The target is the bacterial anaerobic benzoate catabolism transcriptional regulator.

Target sequence: MARVTALQHFGTVIRERREELRLTQEELAGQTGFDRTYISLIERGRRNLSLLNICKFAVALRTTPSALLKGVPYGADSD

Starting antibody Fv, with each chain numbered sequentially: VH: QVQLVESGGGVVQPGRSLRLSCAASGFTFSDYDMHWVRQAPGKGLEWVAVMAYFGFIKDYVDSVKGRFTISRDNSKNTLYLQMNRLRAEDTAVYYCARGSFPATDEMPKLAELGMDVWGQGTTVTVSS VL: DIQMTQSPSSLSASVGDRVTITCRASQGRDYPVGWYQQKPGKAPKRLIYATSKLESGVPSRFSGSGSGTEFTLTISSVQPEDFVTYYCLQVGVTRNTFGGGTKVEIK

The two are predicted to dock like this:
Amino acid sequence: MARVTALQHFGTVIRERREELRLTQEELAGQTGFDRTYISLIERGRRNLSLLNICKFAVALRTTPSALLKGVPYGADSD
Amino acid sequence: QVQLVESGGGVVQPGRSLRLSCAASGFTFSDYDMHWVRQAPGKGLEWVAVMAYFGFIKDYVDSVKGRFTISRDNSKNTLYLQMNRLRAEDTAVYYCARGSFPATDEMPKLAELGMDVWGQGTTVTVSS
Amino acid sequence: DIQMTQSPSSLSASVGDRVTITCRASQGRDYPVGWYQQKPGKAPKRLIYATSKLESGVPSRFSGSGSGTEFTLTISSVQPEDFVTYYCLQVGVTRNTFGGGTKVEIK
């Protein structure tokens, strides 16, 4: 099974939470102030983001930064 | 004893302003989304506004956008509604309501949201 | 800008009757629905959340069901205290929309 990067894991968490809340990417963009393309890149694991932007996602997704980061892999991608 | 107590209602002329307050007690106010809901005399409930537990996310029913501002002061456990350019159709009882799930390290499902605790309301009458 | 069309606006029933109240959402995004009871002069009280789950302390004669755009509140055997007004609420993350209400009157 392929290893999952921190950005891929985080992107999956954001996408699944957004879908659970019945939000489109456009609606989440409106709530966070991000544009939809940024959200799409984050959800696909193709964009790094700042701590402050993680906090904005957490509020918009009605959770905490710690919940969004739970289980994020952070070791070297070799083992 | 979770409680919400609204105040600041009164009789005002059209075009004037009022500020409503909602004092909260018995729970950790800063963890909860807060709402305003109104009910015109003899009419149904109308959701008016929400403010997220963290203060940059808020939204309003279209008929009050640009005129009403929801705000909160977590240090005072108080929710506010600033109502400007009041109209006769704003005449209503205004209820403060608590969102039903606190922000936590758990991710509440959409189904768990809504409003579970209500105040008794404060009356706003806009008339000439 | 979702609208909730609640029907009927009023109905008459006798004690013991089965009562059904319907709400229809203008958009089929399958948002959950809450049901609220309001006695005259009082604040609303939530009966049902998550479309079908009873709030603590609510009698089991109340039930909710539905999905998509159609949702119902059912009172299986109406009691004297149930002749009051009921509202549905479509629950979103920020926006919430009440139905127009249904007054249940004694026949």
């Amino acid at each position: 099974m392929a290893r999952v990067t921190a950005l891929q894991h985080f992107g999956t968490v954001i996408r699944e939470r957004r879908e659970e809340l019945r939000l489109t990417q456009e609606e989440l963009a409106g709530q966070t102030g991000f544009d939809r393309t940024y959200i799409s890149l984050i959800e696909r694991g193709r964009r790094n983001l700042s701590l402050l932007n993680i906090c904005k996602f957490a509020v918009a997704l009605r959770t905490t930064p710690s919940a969004l980061l739970k289980g994020v892999p952070y070791g070297a991608d070799s083992d | 004893q979770v409680q919400l107590v609204e105040s600041g209602g009164g009789v005002v002329q059209p075009g004037r302003s009022l500020r409503l307050s909602c004092a909260a007690s018995g729970f950790t106010f800063s963890d909860y989304d807060m709402h305003w809901v109104r009910q015109a005399p003899g009419k149904g409930l109308e959701w008016v506004a929400v403010m997220a537990y963290f203060g940059f996310i808020k939204d309003y029913v279209d008929s009050v956008k640009g005129r009403f501002t929801i705000s909160r002061d977590n240090s005072k456990n108080t929710l506010y509604l600033q109502m400007n350019r009041l109209r006769a159709e704003d005449t209503a009882v205004y209820y403060c309501a608590r969102g039903s799930f606190p922000a936590t390290d758990e991710m509440p499902k959409l189904a768990e949201l809504g409003m579970d605790v209500w105040g008794q309301g404060t009356t706003v009458t806009v008339s000439s | 800008d979702i609208q909730m069309t609640q029907s009927p606006s009023s109905l008459s029933a006798s004690v013991g009757d089965r009562v059904t109240i319907t709400c229809r959402a203008s958009q089929g995004r399958d948002y959950p629905v809450g049901w609220y009871q309001q006695k005259p002069g009082k604040a609303p009280k939530r009966l049902i959340y998550a479309t079908s789950k009873l709030e603590s302390g609510v009698p089991s004669r109340f039930s909710g069901s539905g999905s998509g755009t159609e949702f119902t509140l059912t009172i299986s055997s109406v009691q004297p205290e149930d002749f009051v007004t009921y509202y549905c609420l479509q629950v979103g993350v920020t926006r919430n929309t009440f139905g127009g209400g249904t007054k249940v009157e004694i026949k």

All structures here are predicted by computation, and each outcome is calculated at the modelled interface rather than measured.

The first candidate is heavy T104->P in CDR-H3, where the threonine only grazes target T63 and T64. The mutation is predicted to weaken binding. No reliable pose emerges, though proline may restrict the loop's backbone unfavorably. The starting design remains the parent sequence.

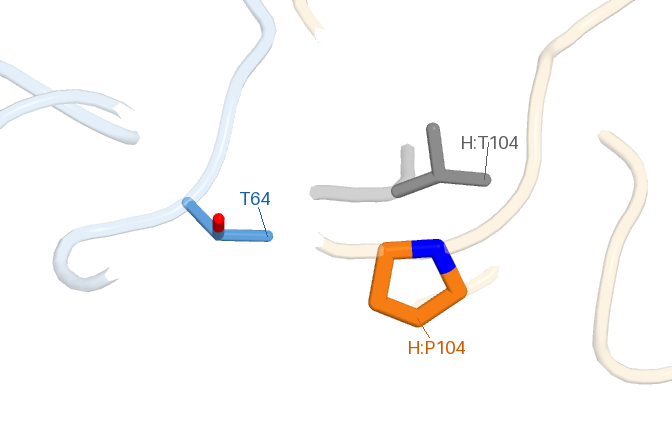
Heavy T104->P beside target T64, with the old side chain in gray, the new one in orange and the target in blue. The close-ups each come from a single predicted structure, whose polar contacts are dashed; the description keeps to bonds found in a majority of the models.

Next comes heavy T104->S/E106->T/M107->L with light T94->I. Heavy T104 and E106 make only marginal contact, but heavy M107 lies against target R17, T63, A67 and L68, and light T94 rests on target Q31. The calculation disfavors the set. Its geometry is uncertain, and although branched leucine may fit the methionine's site poorly, no single mutation can be blamed.

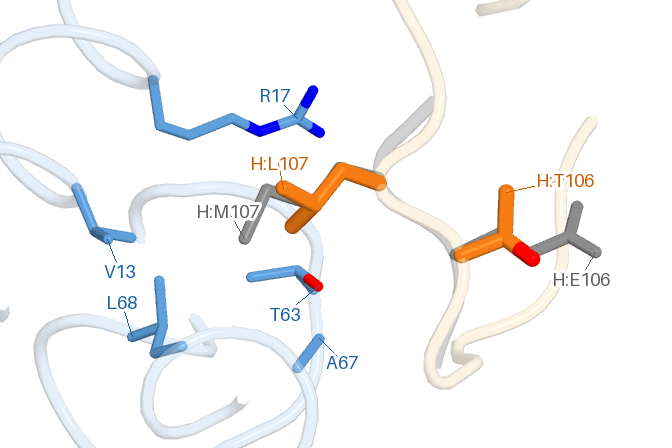
Heavy E106->T/M107->L with target V13, R17, T63, A67 and L68.

Heavy L110->V shortens a CDR-H3 side chain that leans on target L21 and R22. Predicted affinity is lower. The valine cannot be placed with confidence, but it may be too short to reach the same surface.

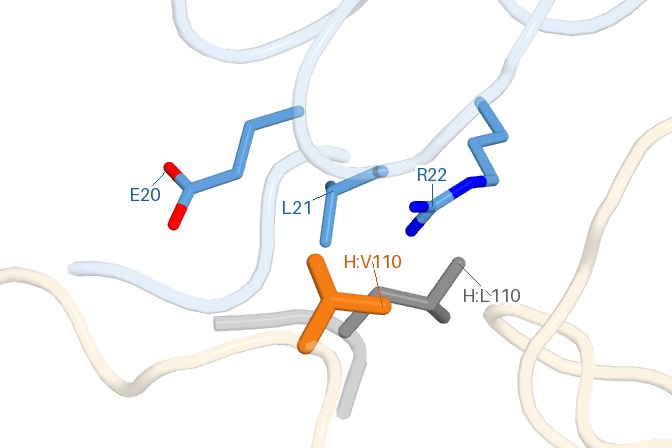
Heavy L110->V with target E20, L21 and R22.

Heavy A103->I enlarges a CDR-H3 residue that has no consistent contact with the target. Predicted binding is improved, and this becomes the parent sequence. The isoleucine reaches target R62 and T63, while heavy K109 now meets target E20. The larger hydrophobic group probably covers surface that alanine leaves exposed.

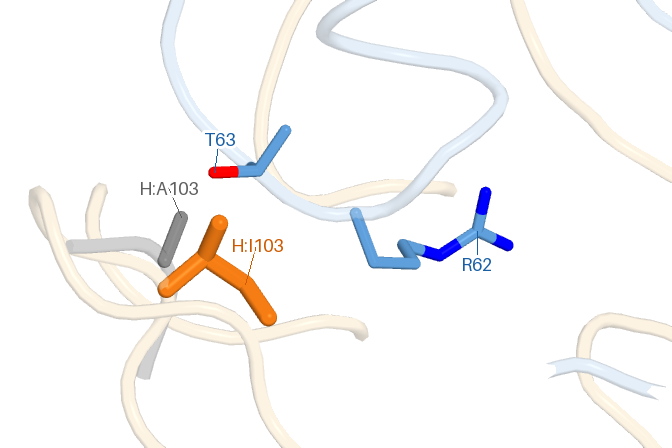
Heavy A103->I with target R62 and T63.

In CDR-H2, heavy K58->L replaces a lysine that just brushes target Q31. This is disfavored by the calculation, so the lysine stays. There is no dependable model of the new complex, and so faint an original contact does not explain the result.

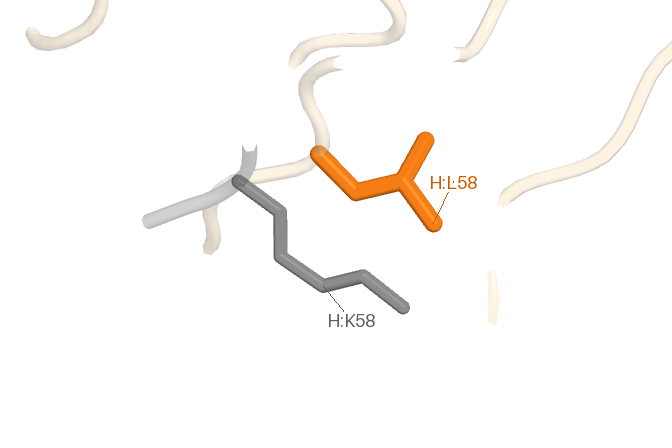
Heavy K58->L, with no target residue near enough to draw.

Light T94->E puts a negative charge where the CDR-L3 threonine sits against target Q31. Predicted binding is reduced, and the mutation is dropped. The glutamate's position is unresolved; one possibility is that partly burying its charge costs more than nearby target R62 can repay.

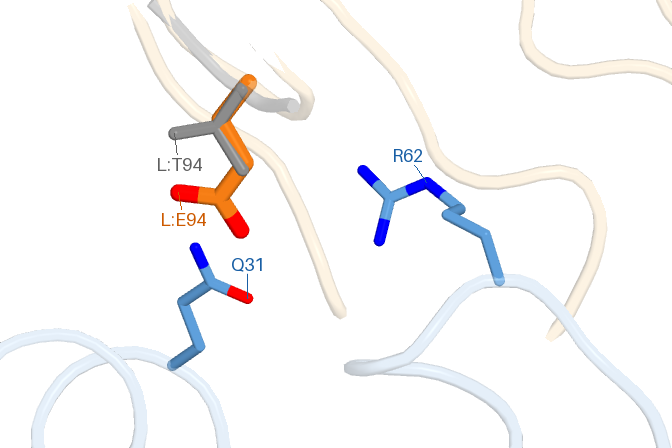
Light T94->E with target Q31 and R62.

Heavy T104->A/P108->V/L110->V is combined with light Y31->G. Heavy T104 is peripheral, the heavy P108 backbone hydrogen-bonds to target R17, and heavy L110 covers target L21 and R22. Light Y31 lies along target R22 and bonds to its backbone. Predicted affinity is far lower, and no trustworthy pose results. Trimming both side chains around target R22 while removing a loop-stiffening proline is a plausible cause, but the effects cannot be separated.

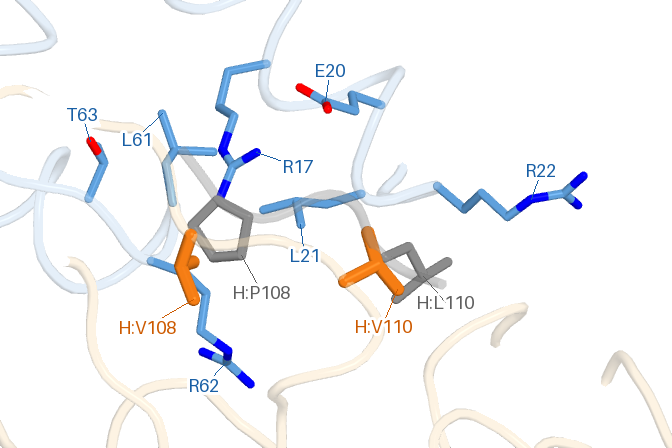
Heavy P108->V/L110->V with target residues including R17, E20, L21 and R22.

Another candidate joins heavy Y53->A to light D30->E/V93->P/T94->F. Heavy Y53 touches target V59 and R62 and hydrogen-bonds to the target T63 backbone. Light D30 skims target R22, light V93 nestles against target L21, L23 and R62, and light T94 meets target Q31. The combination is predicted to weaken binding and is set aside. Light F94 adds contact with target A60 and R62, and light E30 gains a backbone hydrogen bond to target R22. However, heavy A53 loses hold of the target, and light P93 retains only target L23 and the backbone bond to target R62. Heavy L113 also replaces heavy D33 in packing against that arginine. The losses seem to outweigh the gains.

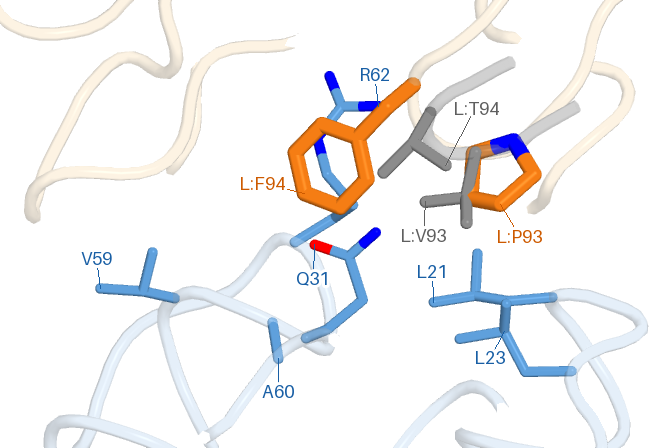
Light V93->P/T94->F with target L21, L23, Q31, V59, A60 and R62.

Heavy Y53->N/P108->F/K109->R comes with light V93->E. The original heavy residues engage, in order, the target's V59/R62/T63 patch, R17 and E20, while the valine contacts target L21, L23 and R62. The calculation strongly disfavors this candidate. Its contacts cannot be assigned reliably, but a charge beside two target leucines and the loss of the tyrosine ring could both contribute.

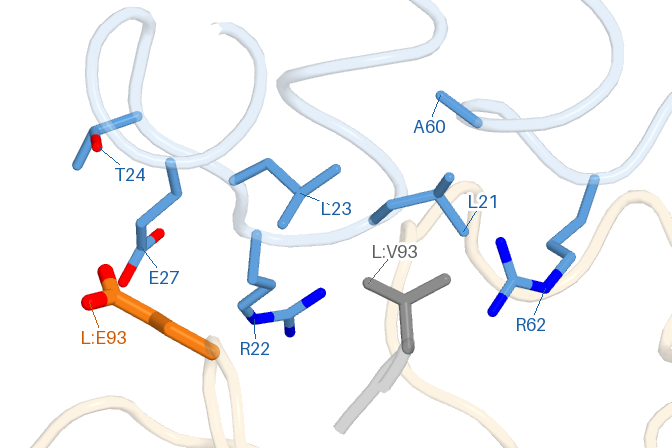
Light V93->E, laid onto the parent's pose, with target residues including L21, L23 and R62.

Heavy T104->A is now tested alone, at the fringe of target T63 and T64. Predicted binding is reduced, so threonine is retained. Alanine makes the same glancing contacts, yet heavy Y53 no longer packs against target V59, nor light T94 against target Q31. The threonine may therefore help set the loop's shape and how the antibody sits.

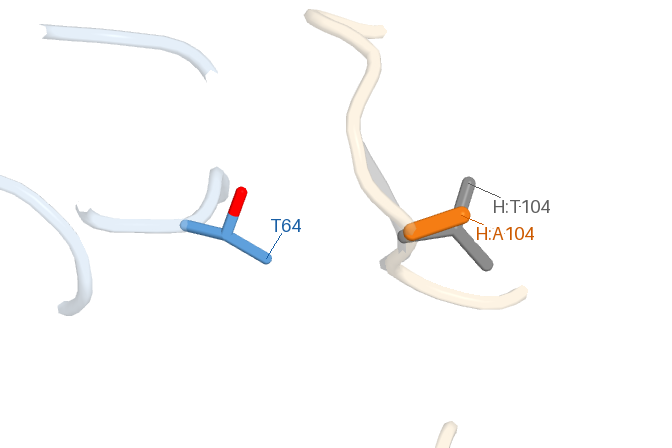
Heavy T104->A beside target T64.

Heavy M107->F is paired with light T51->N. The methionine occupies the patch formed by target R17, T63, A67 and L68, whereas the CDR-L2 threonine has no lasting contact. Predicted affinity is higher, and both mutations enter the parent sequence. Phenylalanine covers the same patch, and light N51 stays off the target. Light D30 gains a salt bridge to target R22 and heavy D105 settles against target T64, although heavy K109 leaves target E20. The ring may fill the site better, but its contribution is not isolated.

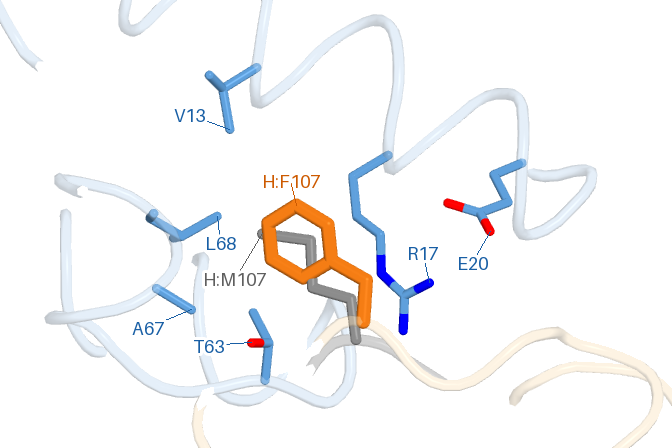
Heavy M107->F with target V13, R17, E20, T63, A67 and L68.

Heavy I103->A restores the original alanine where isoleucine contacts target R62 and T63. The reversal is predicted to weaken binding, and isoleucine stays. Both contacts vanish, as does the packing of heavy Y53, D105 and F107 against target V59, T64 and L68 respectively, though heavy F56 picks up target V59. Isoleucine appears to support neighboring contacts as well as making its own.

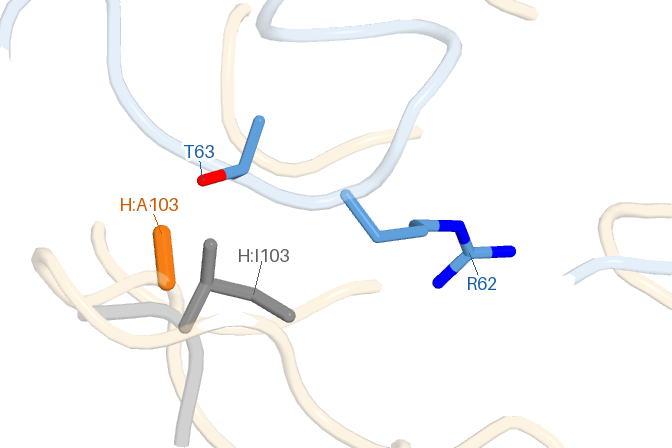
Heavy I103->A with target R62 and T63.

In heavy Y53->K/D59->G/F107->P/L110->F, the outgoing tyrosine engages target V59 and T63, and the aspartate grazes target Q31. The phenylalanine spans target R17, T63, A67 and L68, and the leucine meets target L21 and R22. Predicted affinity is lower, and the parent sequence stands. Heavy F110 adds target E20 and heavy F56 gains target V59, but heavy K53 and G59 make no stable contact, and heavy P107 misses target A67 and L68. Hydrogen bonds from heavy E106 to target T63 and from light Y31 to target R22 also disappear. Losing the two established aromatic contacts is a likely contributor.

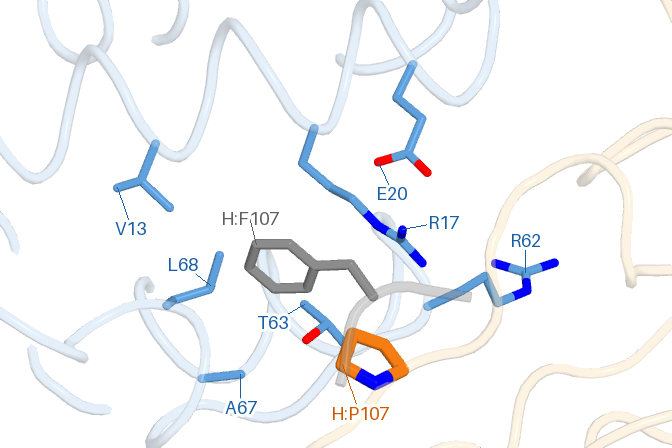
Heavy F107->P with target residues including R17, T63, A67 and L68.

Heavy A111->G removes a methyl group from a CDR-H3 position with no persistent target contact. The calculation favors it, and it joins the parent sequence. Glycine makes no contact either, so the contacts offer no explanation. Extra backbone freedom might let the loop settle more comfortably.

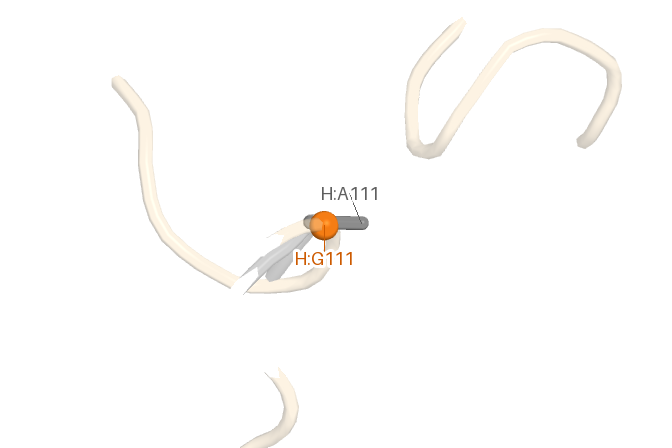
Heavy A111->G, with no target residue within drawing range.

Heavy F101->H/D105->N/E106->D is tried with light T94->N. Heavy F101 is off the interface, heavy D105 hydrogen-bonds to target T64 and S66, the heavy E106 backbone bonds to target T63, and light T94 touches target Q31. Together they are predicted to strengthen binding, and all are carried forward. The heavy-chain hydrogen bonds persist, and heavy H101 remains out of contact. Light N94 keeps the packing and adds hydrogen bonds to target Q31 and R62. Its neutral amide may suit this polar pair better than glutamate does, though credit belongs to the whole set.

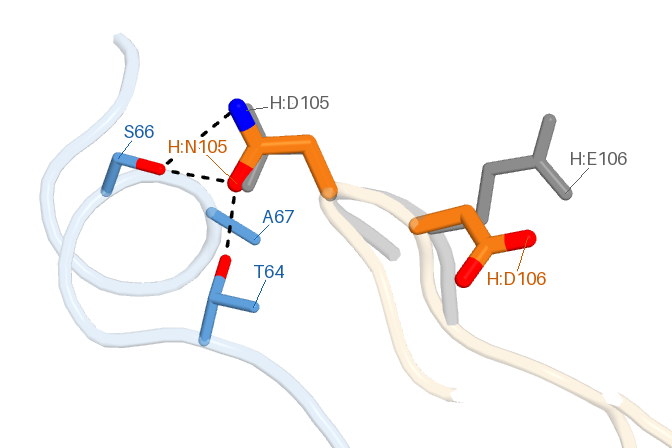
Heavy D105->N/E106->D with target T64, S66 and A67.

Heavy F107->S puts a small polar group in place of the ring lying across target R17, T63, A67 and L68. Predicted binding is reduced, and phenylalanine is kept. Serine hydrogen-bonds to target T63, but the packing is gone, along with the heavy D106 backbone bond to that residue. The new bond apparently cannot replace broad nonpolar contact.

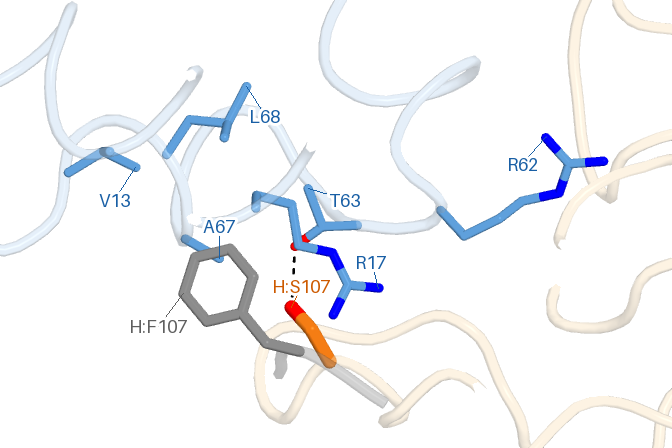
Heavy F107->S with target V13, R17, R62, T63, A67 and L68.

The best design overall carries heavy F101->H/A103->I/D105->N/E106->D/M107->F/A111->G and light T51->N/T94->N. Its predicted binding is greatly improved over the start, and its interface is modelled with confidence.

Final sequence: VH: QVQLVESGGGVVQPGRSLRLSCAASGFTFSDYDMHWVRQAPGKGLEWVAVMAYFGFIKDYVDSVKGRFTISRDNSKNTLYLQMNRLRAEDTAVYYCARGSHPITNDFPKLGELGMDVWGQGTTVTVSS VL: DIQMTQSPSSLSASVGDRVTITCRASQGRDYPVGWYQQKPGKAPKRLIYANSKLESGVPSRFSGSGSGTEFTLTISSVQPEDFVTYYCLQVGVNRNTFGGGTKVEIK

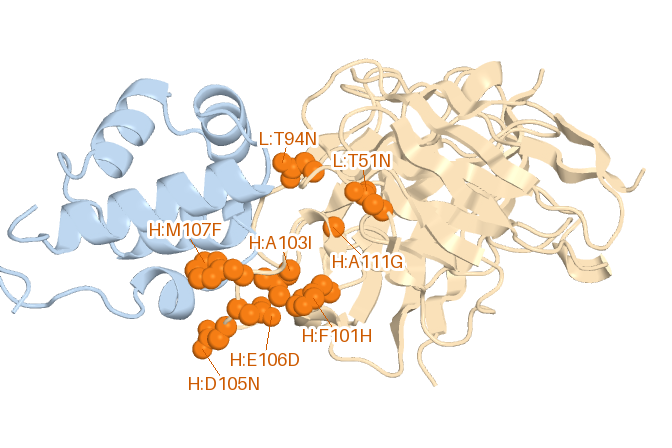
The whole final complex, with the target in pale blue, the binder in pale orange and side chains that differ from the start as orange spheres.

Against this target, the predictions favor substantial hydrophobic side chains in CDR-H3: isoleucine at heavy 103 against target R62 and T63, phenylalanine at heavy 107 across target R17, T63, A67 and L68, and leucine at heavy 110 on target L21 and R22. They also prefer threonine at heavy 104 and glycine at heavy 111, perhaps for loop shape. The favored design keeps aromatic heavy Y53 and F54 on target V59, and nonpolar light V93 beside target L21 and L23.

Polar contacts complete the modelled interface. Heavy D33 forms a salt bridge with target R62, and light R29 and D30 pair with target E27 and R22. Amides at heavy 105 and light 94, favored only as part of a set, bond to target T64/S66 and Q31/R62 respectively, while the heavy D106 and P108 backbones hold target T63 and R17. The predictions argue against shrinking heavy 103, 107 or 110, placing proline or alanine at heavy 104, putting leucine at heavy 58, or introducing glutamate at light 94. Replacing heavy Y53, heavy P108, light Y31 or light V93 also looks unfavorable, though that evidence comes only from combined mutations.